# Designing a minibinder against a DUF1367 family protein

The target is a DUF1367 family protein from Pseudomonadota.

Target sequence: MQFDLVKHPGGVFALADDIDLPRINRFKTGLTYTAEIKLSRHPIFHQKMFVFFKFCFSYWAAERLGLDCMDEKSQFDRFRKDLTILAGFYEQTMRLDGTIRTEAKSLSFASMEQEEFESCYSAMINAAIKHVFANTKDQSILNRLQAFF

Starting binder: MSEHEELLEYLEQQMTPEERRVFADQIDRIRRKIREGEGSDDEIFEEIWELYTDVYFYQEGRR

Folding the sequences together gives this model.
């Protein structure tokens, strides 16, 4: 069960929206409860990540011969997932033959804590510098990558 | 409103009226899944990213 909260002075958390009042009335006044509190993410963070992936993909694709013959949508989807893996955000499972499958971690609100999501930006930039921009020292490229976030 | 619904509405606000018409069925399917709780959060997020991707390539095709 999830509620949006506002922190008030004195360490008090209250409902951010009165629409949730009927849902909170299931809890008894005076009892102690355990809760986990996460920072809310604004949707703009995911839009910024999307624009970042578009920039990196456009640069990567510009140097590839024959890419126009491929399904660009599928190439972009693979590209963003590969970059996410290279940034260190992945999950691993074992196949039936004992080999390891590595899959990109979802960037969804449910799969990533706010602190993890914020560190994801730095890791993505570093992965892009290394694997897309060939460890460039071009300050205009480096500044542009930082400006997405 | 859920975080997925906010993200979807944010994307819709960035679309032109033509783009909203072109992708209306996809947007409506995603919104219905969010409201009805169909699929996991990760699956719904991936559908929103597919929408972003489809819009991006639609815009490139019109350049």
């Amino acid at each position: 069960m999830q509620f949006d909260l506002v922190k008030h002075p004195g360490g008090v958390f209250a409902l951010a929206d009165d629409i949730d009042l009927p849902r909170i009335n299931r809890f008894k006044t005076g009892l102690t409860y355990t809760a986990e509190i996460k920072l809310s993410r604004h949707p703009i963070f995911h839009q910024k990540m999307f624009v970042f992936f578009k920039f990196c993909f456009s640069y990567w694709a510009a140097e590839r011969l024959g890419l126009d013959c491929m399904d660009e949508k599928s190439q972009f989807d693979r590209f963003r997932k590969d970059l996410t893996i290279l940034a260190g955000f992945y999950e691993q499972t074992m196949r039936l033959d004992g080999t390891i499958r590595t899959e990109a971690k979802s960037l969804s609100f449910a799969s990533m804590e706010q602190e993890e999501f914020e560190s994801c930006y730095s890791a993505m930039i570093n992965a892009a510098i290394k694997h897309v921009f060939a460890n460039t020292k071009d300050q205009s490229i480096l500044n542009r990558l930082q400006a997405f976030f | 409103m859920s975080e997925h619904e906010e993200l979807l509405e944010y994307l819709e606000q960035q679309m032109t009226p033509e783009e909203r018409r072109v992708f209306a069925d996809q947007i409506d399917r995603i919104r219905r899944k969010i409201r009805e709780g169909e699929g996991s959060d990760d699956e719904i997020f991936e559908e929103i990213w597919e929408l972003y991707t489809d819009v991006y390539f639609y815009q490139e095709g019109r350049r």

Every structure and every verdict on binding below comes out of a computer model; none was measured in a lab.

Variant 1. Can you please tell me, is the Asp42Leu variant better, worse, or the same as the incumbent, here the starting binder, for binding the target? Prediction: Worse. Asp42 sits on the binder's third helix, where it hydrogen-bonds to the target's Ser106, Ser108 and Ser111. With Leu42 the model no longer settles on a confident bound arrangement. A likely reason is that leucine is greasy and cannot hydrogen-bond to this cluster of serines. The starting binder stays the incumbent.

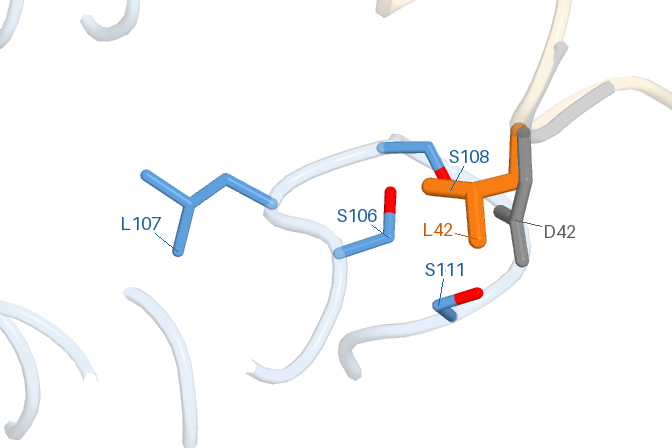
Asp42Leu laid onto the earlier design's pose, near target residues Ser106, Leu107, Ser108 and Ser111; the old side chain is gray, the new one orange and the target's residues blue. Each close-up shows one of several predicted models, with close polar atoms joined by dashes; some don't hold up in repeat predictions, and the text doesn't count them.

Variant 2. Does the variant with Tyr52Gln and Tyr56Trp, both on helix 3, hold on to the target more tightly? Prediction: Seemingly yes, and by a large margin. Tyr52 hydrogen-bonds to the target's Gln47 and rests against Phe50; Gln52 keeps both contacts and adds a hydrogen bond to His46. Tyr56 touches Phe50 and Lys54 and hydrogen-bonds to Ser58. Trp56 gives up the Ser58 bond but reaches Phe76 as well. The larger aromatic surface at 56 may help, though the two substitutions are not separated here. Both are carried forward in the new incumbent.

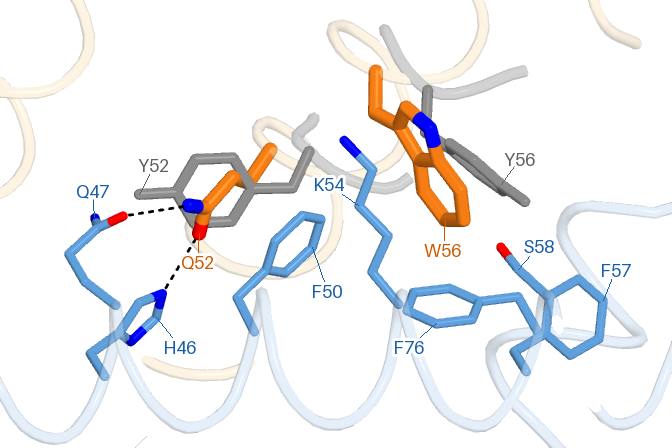
Tyr52Gln and Tyr56Trp beside target residues His46, Gln47, Phe50, Lys54, Phe57, Ser58 and Phe76.

Variant 3. Please excuse the basic question, but what does Trp56Phe do to affinity for the target? Prediction: Reduces it. Phe56 still lies against the target's Phe50 and Lys54 but loses Phe76, and a salt bridge between the binder's Arg62 and the target's Glu72 disappears too. Phenylalanine is aromatic but smaller than tryptophan, which probably leaves less surface to share with the target. Trp56 stays.

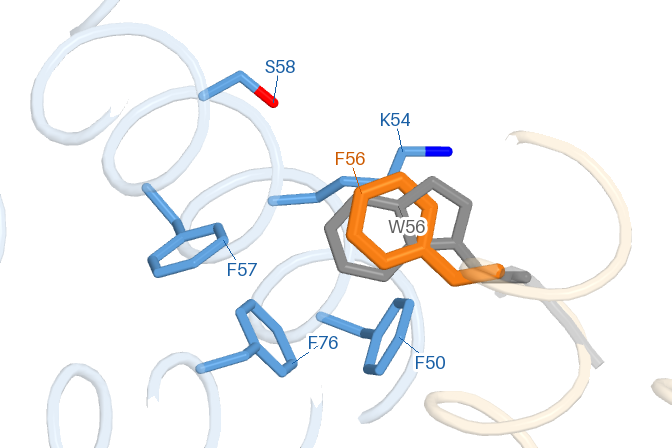
Trp56Phe beside target residues Phe50, Lys54, Phe57, Ser58 and Phe76.

Variant 4. My supervisor asked me to check this, so I would be grateful for your help: is the version of the binder with Glu9Val and Asp41Gln a better binder than the incumbent? Prediction: No, they're on par. Glu9, on helix 1, has no steady contact with the target, and neither does Val9. Asp41, at the start of helix 3, rests on the target's Ala110, while Gln41 makes only slight contact with Ala110 and Ser108. Neither position appears to carry much of the interface. The incumbent is unchanged.

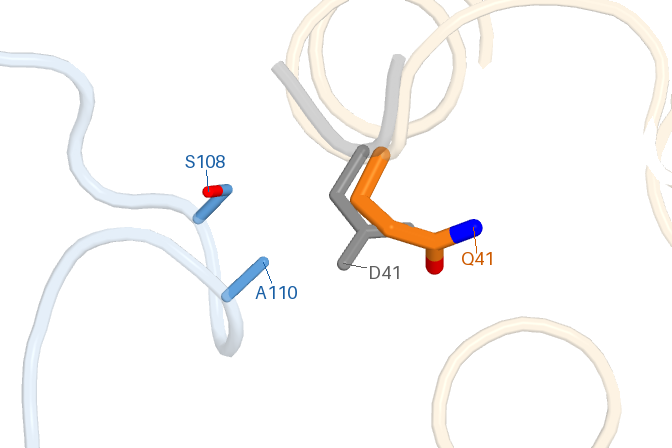
Asp41Gln beside target residues Ser108 and Ala110.

Variant 5. Claim: the variant with Glu3Gln and Thr53Arg and the incumbent bind the target about equally. True or false? Prediction: False; the variant binds better. On helix 1, Glu3 leans on the target's His42 and Phe109; Gln3 instead hydrogen-bonds to Ser40 and to the backbone of Arg41. On helix 3, Thr53 touches only Phe76, whereas Arg53 spans Phe50, Lys73, Phe76 and Asp77 and forms a salt bridge with Asp77. That pairing of opposite charges plausibly helps, but the gain belongs to the pair of substitutions. Both are carried forward.

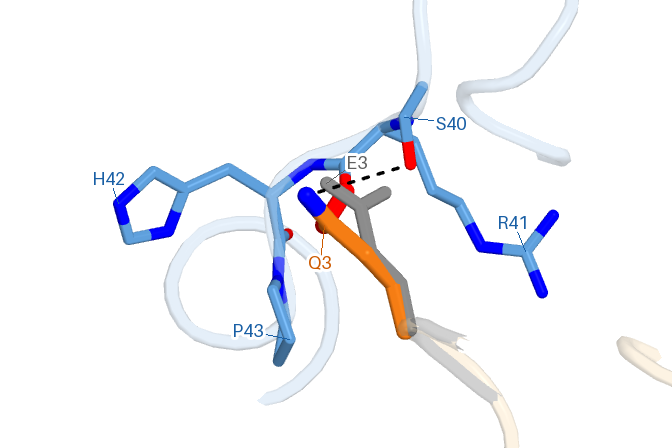
Glu3Gln near target residues Ser40, Arg41, His42 and Pro43, with the old binder laid onto the new pose.

Variant 6. Can you please tell me, is the variant with Glu46Arg and Arg53Met better, worse, or the same as the incumbent for binding the target? Prediction: Worse, by a wide margin. Both residues are on helix 3, and each makes a salt bridge in the incumbent: Glu46 with the target's Arg80, Arg53 with its Asp77. The variant yields no pose the model trusts. Arg46 would put positive charge near positive Arg80, and Met53 has no charge to offer Asp77, so both changes could contribute. Neither is kept.

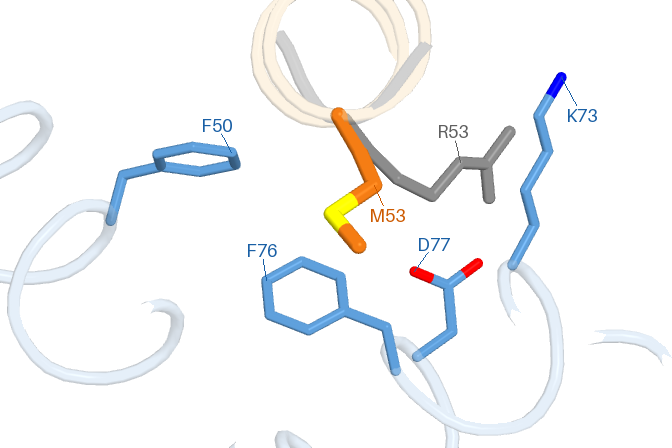
Arg53Met laid onto the earlier design's pose, near target residues Phe50, Lys73, Phe76 and Asp77.

Variant 7. Does the variant with Leu11Gln and Arg63Ala hold on to the target more tightly? Prediction: Seemingly not; its grip loosens, and severely. Leu11, on helix 1, only grazes the target's Gln47, and Arg63, at the binder's tail end, only grazes Lys73. Even so, the model loses confidence in any bound arrangement. Contacts this slight don't explain so large a drop, and the cause stays open. The incumbent stands.

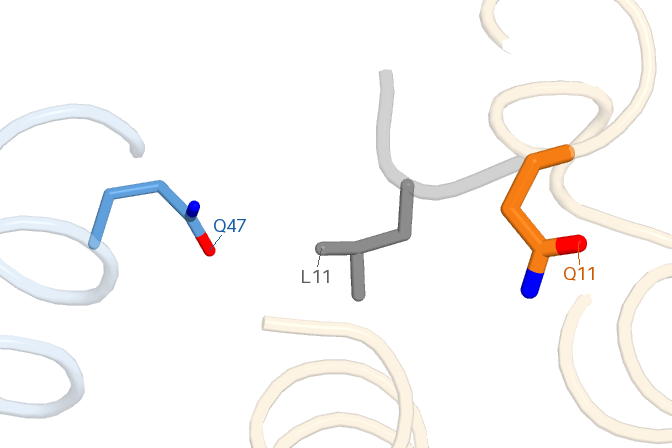
Leu11Gln laid onto the earlier design's pose, near target residue Gln47.

Variant 8. Please excuse the basic question, but what does Phe45Asp do to affinity for the target? Prediction: Raises it. Phe45, on helix 3, lies against the target's His46, Leu107 and Ser108. Asp45 drops all three and hydrogen-bonds to Ser106. Other contacts shift as well: the binder's Gln3 now reaches Ala110, Glu6 meets Pro43 and Tyr10 meets Leu39, while Trp49 lets go of Phe76. A small, polar side chain may simply suit the serine here better than a bulky greasy one. Asp45 is carried forward.

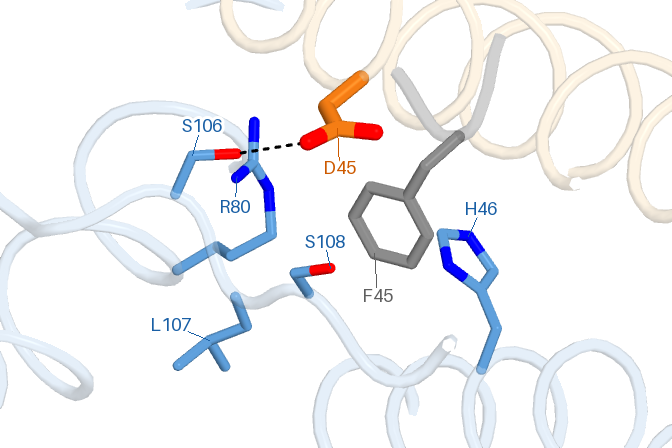
Phe45Asp beside target residues His46, Arg80, Ser106, Leu107 and Ser108.

Variant 9. My supervisor asked me to check this, so I would be grateful for your help: is the version with Tyr10Phe and Ser40Thr a better binder than the incumbent? Prediction: No, they're on par. Tyr10, on helix 1, touches the target's Leu39, Pro43 and Gln47, and Phe10 touches the same three. Ser40, in the loop before helix 3, has no steady contact with the target, nor does Thr40. With the contacts this well preserved, a tie is unsurprising. The incumbent remains.

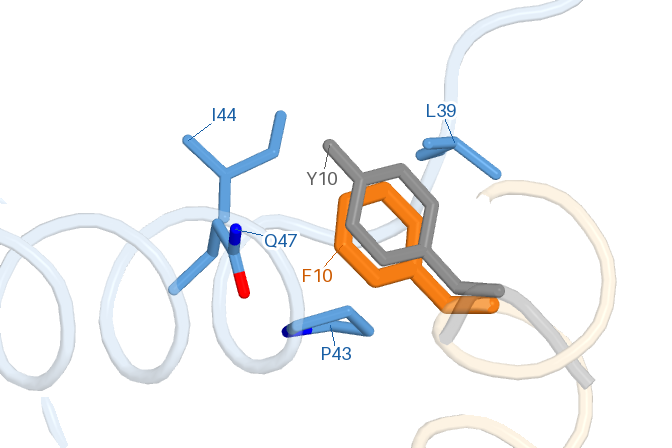
Tyr10Phe, from the variant that also carries Ser40Thr, beside target residues Leu39, Pro43, Ile44 and Gln47.

Variant 10. Claim: the Trp49Tyr variant and the incumbent bind the target about equally. True or false? Prediction: False; the variant binds far worse. Trp49, on helix 3, touches the target's His46, Met49, Phe50, Phe53, Arg80 and Phe109. Tyr49 keeps four of these but loses Met49 and Phe109. Tyrosine is smaller and more polar than tryptophan, so it probably fills this largely greasy site less well. Trp49 stays.

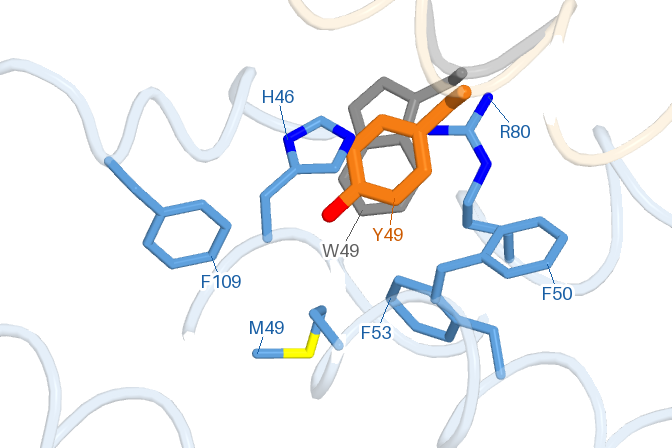
Trp49Tyr beside target residues His46, Met49, Phe50, Phe53, Arg80 and Phe109.

Variant 11. Can you please tell me, is the variant with Gln3Leu and Glu46Asp better, worse, or the same as the incumbent for binding the target? Prediction: Worse. In the incumbent, Gln3 hydrogen-bonds to the target's His42 and rests on Ala110. Leu3 still rests there, but only its backbone bonds to His42. Glu46 makes salt bridges with both Arg80 and Lys81, and Asp46 keeps just the one with Lys81. Aspartate is the shorter acid, which may cost it Arg80, though the two substitutions can't be told apart. Neither is kept.

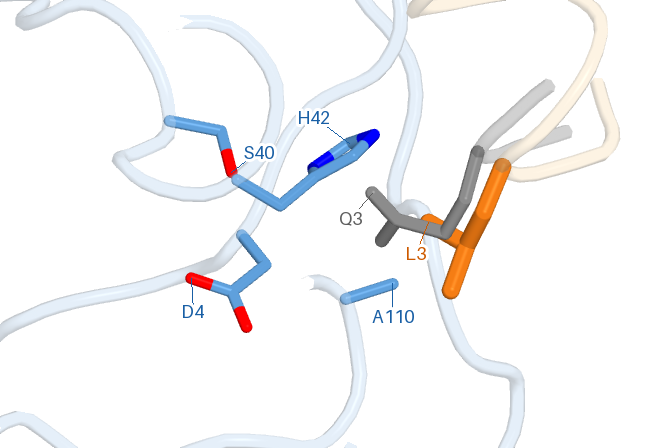
Gln3Leu beside target residues Asp4, Ser40, His42 and Ala110.

Variant 12. Does the variant with Gln3Lys and Glu46Tyr hold on to the target more tightly? Prediction: Seemingly not; its grip loosens a great deal. Lys3 still touches the target's His42 and Ala110 but loses the hydrogen bond to His42. Tyr46 rests on Lys81 and Ser106 and hydrogen-bonds to the backbone of Ala104, yet both salt bridges are gone. Losing the negative charge beside Arg80 and Lys81 is a plausible part of the cost. The incumbent holds.

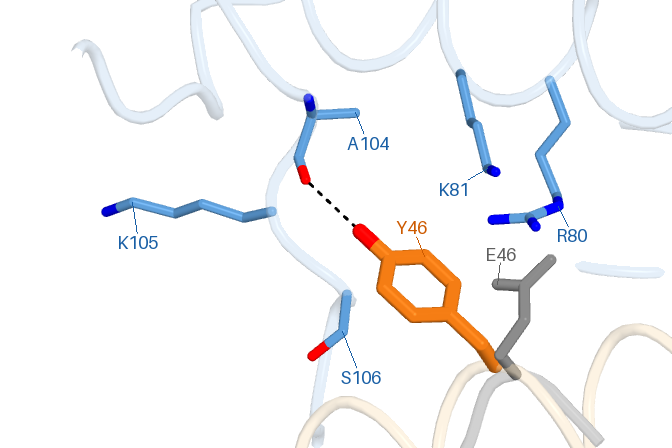
Glu46Tyr beside target residues Arg80, Lys81, Ala104, Lys105 and Ser106.

Variant 13. Please excuse the basic question, but what does Tyr10Phe, now on its own, do to affinity for the target? Prediction: Leaves it alone. Phe10 keeps the target's Pro43 and Gln47 and trades Leu39 for Ile44. The two side chains differ only by a hydroxyl, which seems to matter little here. Tyr10 remains in the incumbent.

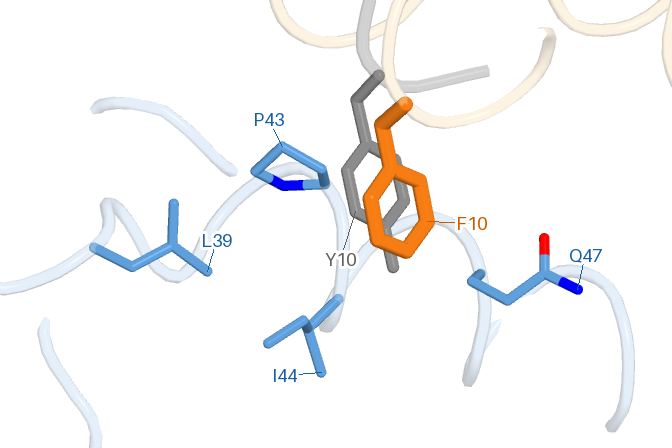
Tyr10Phe as a single substitution, beside target residues Leu39, Pro43, Ile44 and Gln47.

Variant 14. My supervisor asked me to check this, so I would be grateful for your help: is the version with Asp42Glu and Asp54Asn a better binder than the incumbent? Prediction: No, they're on par. Both positions are on helix 3. Glu42 rests on the target's Ser106 just as Asp42 does. Asn54 replaces the salt bridge of Asp54 to Lys73 with a hydrogen bond to the same residue. Both new side chains are polar and keep their partners, which fits the tie. The incumbent is unchanged.

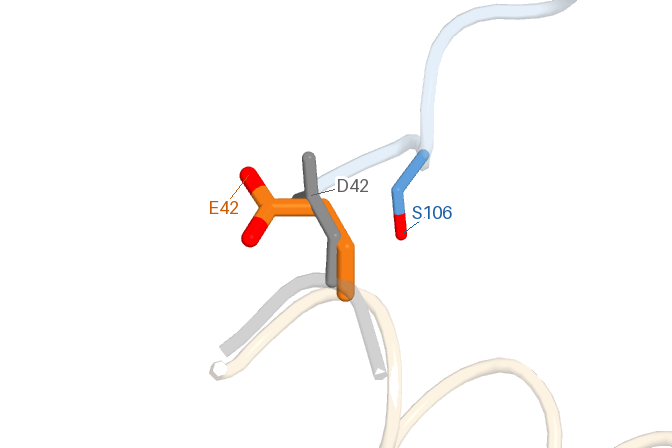
Asp42Glu beside target residue Ser106.

Variant 15. Claim: the Phe57Glu variant and the incumbent bind the target about equally. True or false? Prediction: False; the variant binds far worse. Phe57, near the end of helix 3, lies against the target's Glu72 and Lys73. Glu57 keeps Lys73 but loses Glu72. Glutamate's charge could suit Lys73, but it also sits in the neighborhood of negative Glu72, and the aromatic surface is gone. Phe57 stays.

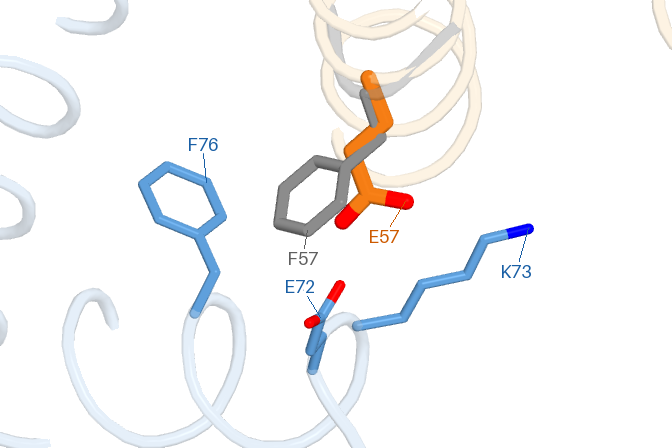
Phe57Glu beside target residues Glu72, Lys73 and Phe76.

Variant 16. Can you please tell me, is the variant with Glu6Met and Leu7Lys better, worse, or the same as the incumbent for binding the target? Prediction: Worse, by a wide margin. On helix 1, Glu6 rests on the target's Pro43, and Leu7 on His42, Pro43 and His46. With both replaced, no convincing bound arrangement emerges. Putting a charged lysine where a greasy leucine meets proline is a likely problem, but the share due to Met6 is unknown. Neither is kept.

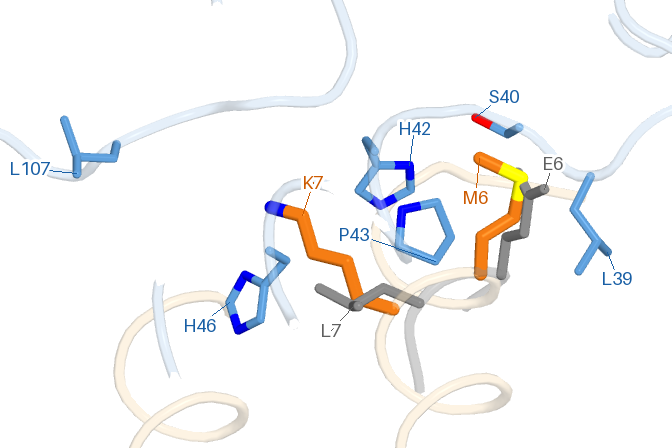
Glu6Met and Leu7Lys laid onto the earlier design's pose, near target residues Leu39, Ser40, His42, Pro43, His46 and Leu107.

Variant 17. Does the variant with Asp45Gln and Glu46Met hold on to the target more tightly? Prediction: Seemingly not; its grip loosens badly. Gln45 swaps the hydrogen bond to the target's Ser106 for ones to the backbone of Leu107 and Phe109. Met46 only brushes Arg80, and both salt bridges of Glu46 vanish. The whole binder also shifts in its pose. Losing the acid at 46 probably hurts, though Gln45 may share the blame. The incumbent stands.

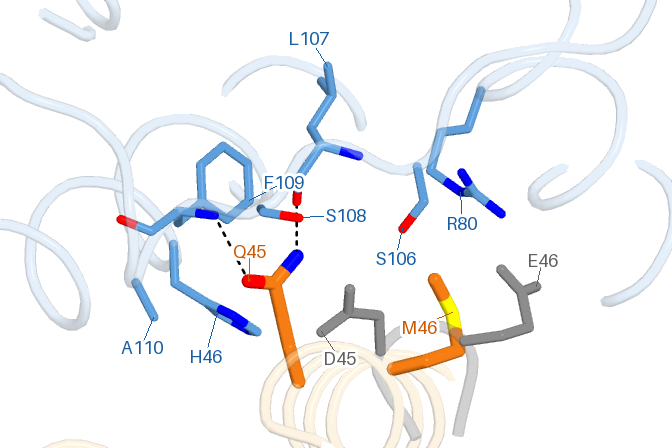
Asp45Gln and Glu46Met beside target residues His46, Arg80, Ser106, Leu107, Ser108, Phe109 and Ala110.

The best design overall is therefore the one that arrived with Phe45Asp. It also carries Glu3Gln, Tyr52Gln, Thr53Arg and Tyr56Trp, and is predicted to bind far better than the starting binder.

Final binder: MSQHEELLEYLEQQMTPEERRVFADQIDRIRRKIREGEGSDDEIDEEIWELQRDVWFYQEGRR

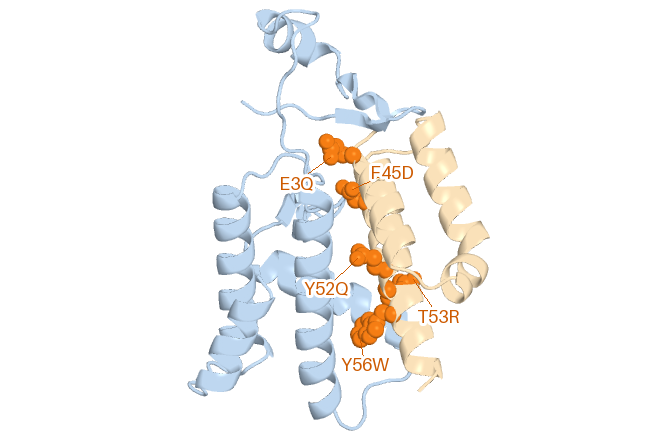
The whole final complex, with the target in pale blue, the binder in pale orange and the side chains that differ from the start as orange spheres.

What does this target want from a binder? The predictions favor a third helix that carries most of the interface, with helix 1 in support. Large aromatics matter most clearly: tryptophan at 49 and 56, where tyrosine and phenylalanine respectively fare worse, and phenylalanine rather than glutamate at 57. They meet a largely greasy patch of the target built around Phe50, Phe53 and Phe76.

Around that patch, charge should be matched. Glutamate at 46 faces the target's Arg80 and Lys81, and every replacement tried there is predicted to do worse, although always alongside a second substitution. Arginine at 53 suits Asp77, with the same caution. Near Ser106, position 42 favors an acid, aspartate or glutamate, over leucine, and position 45 favors aspartate over phenylalanine. Position 54 accepts either aspartate or asparagine opposite Lys73.

On helix 1, leucine at 7 and glutamine at 3 look worth keeping, though neither was tested alone. Position 10 takes tyrosine or phenylalanine equally well. What to avoid, on these predictions, is shrinking the key aromatics, placing a greasy side chain at 42 or 45, or removing the negative charge at 46. Position 11 or 63 also deserves care, for reasons the contacts don't reveal.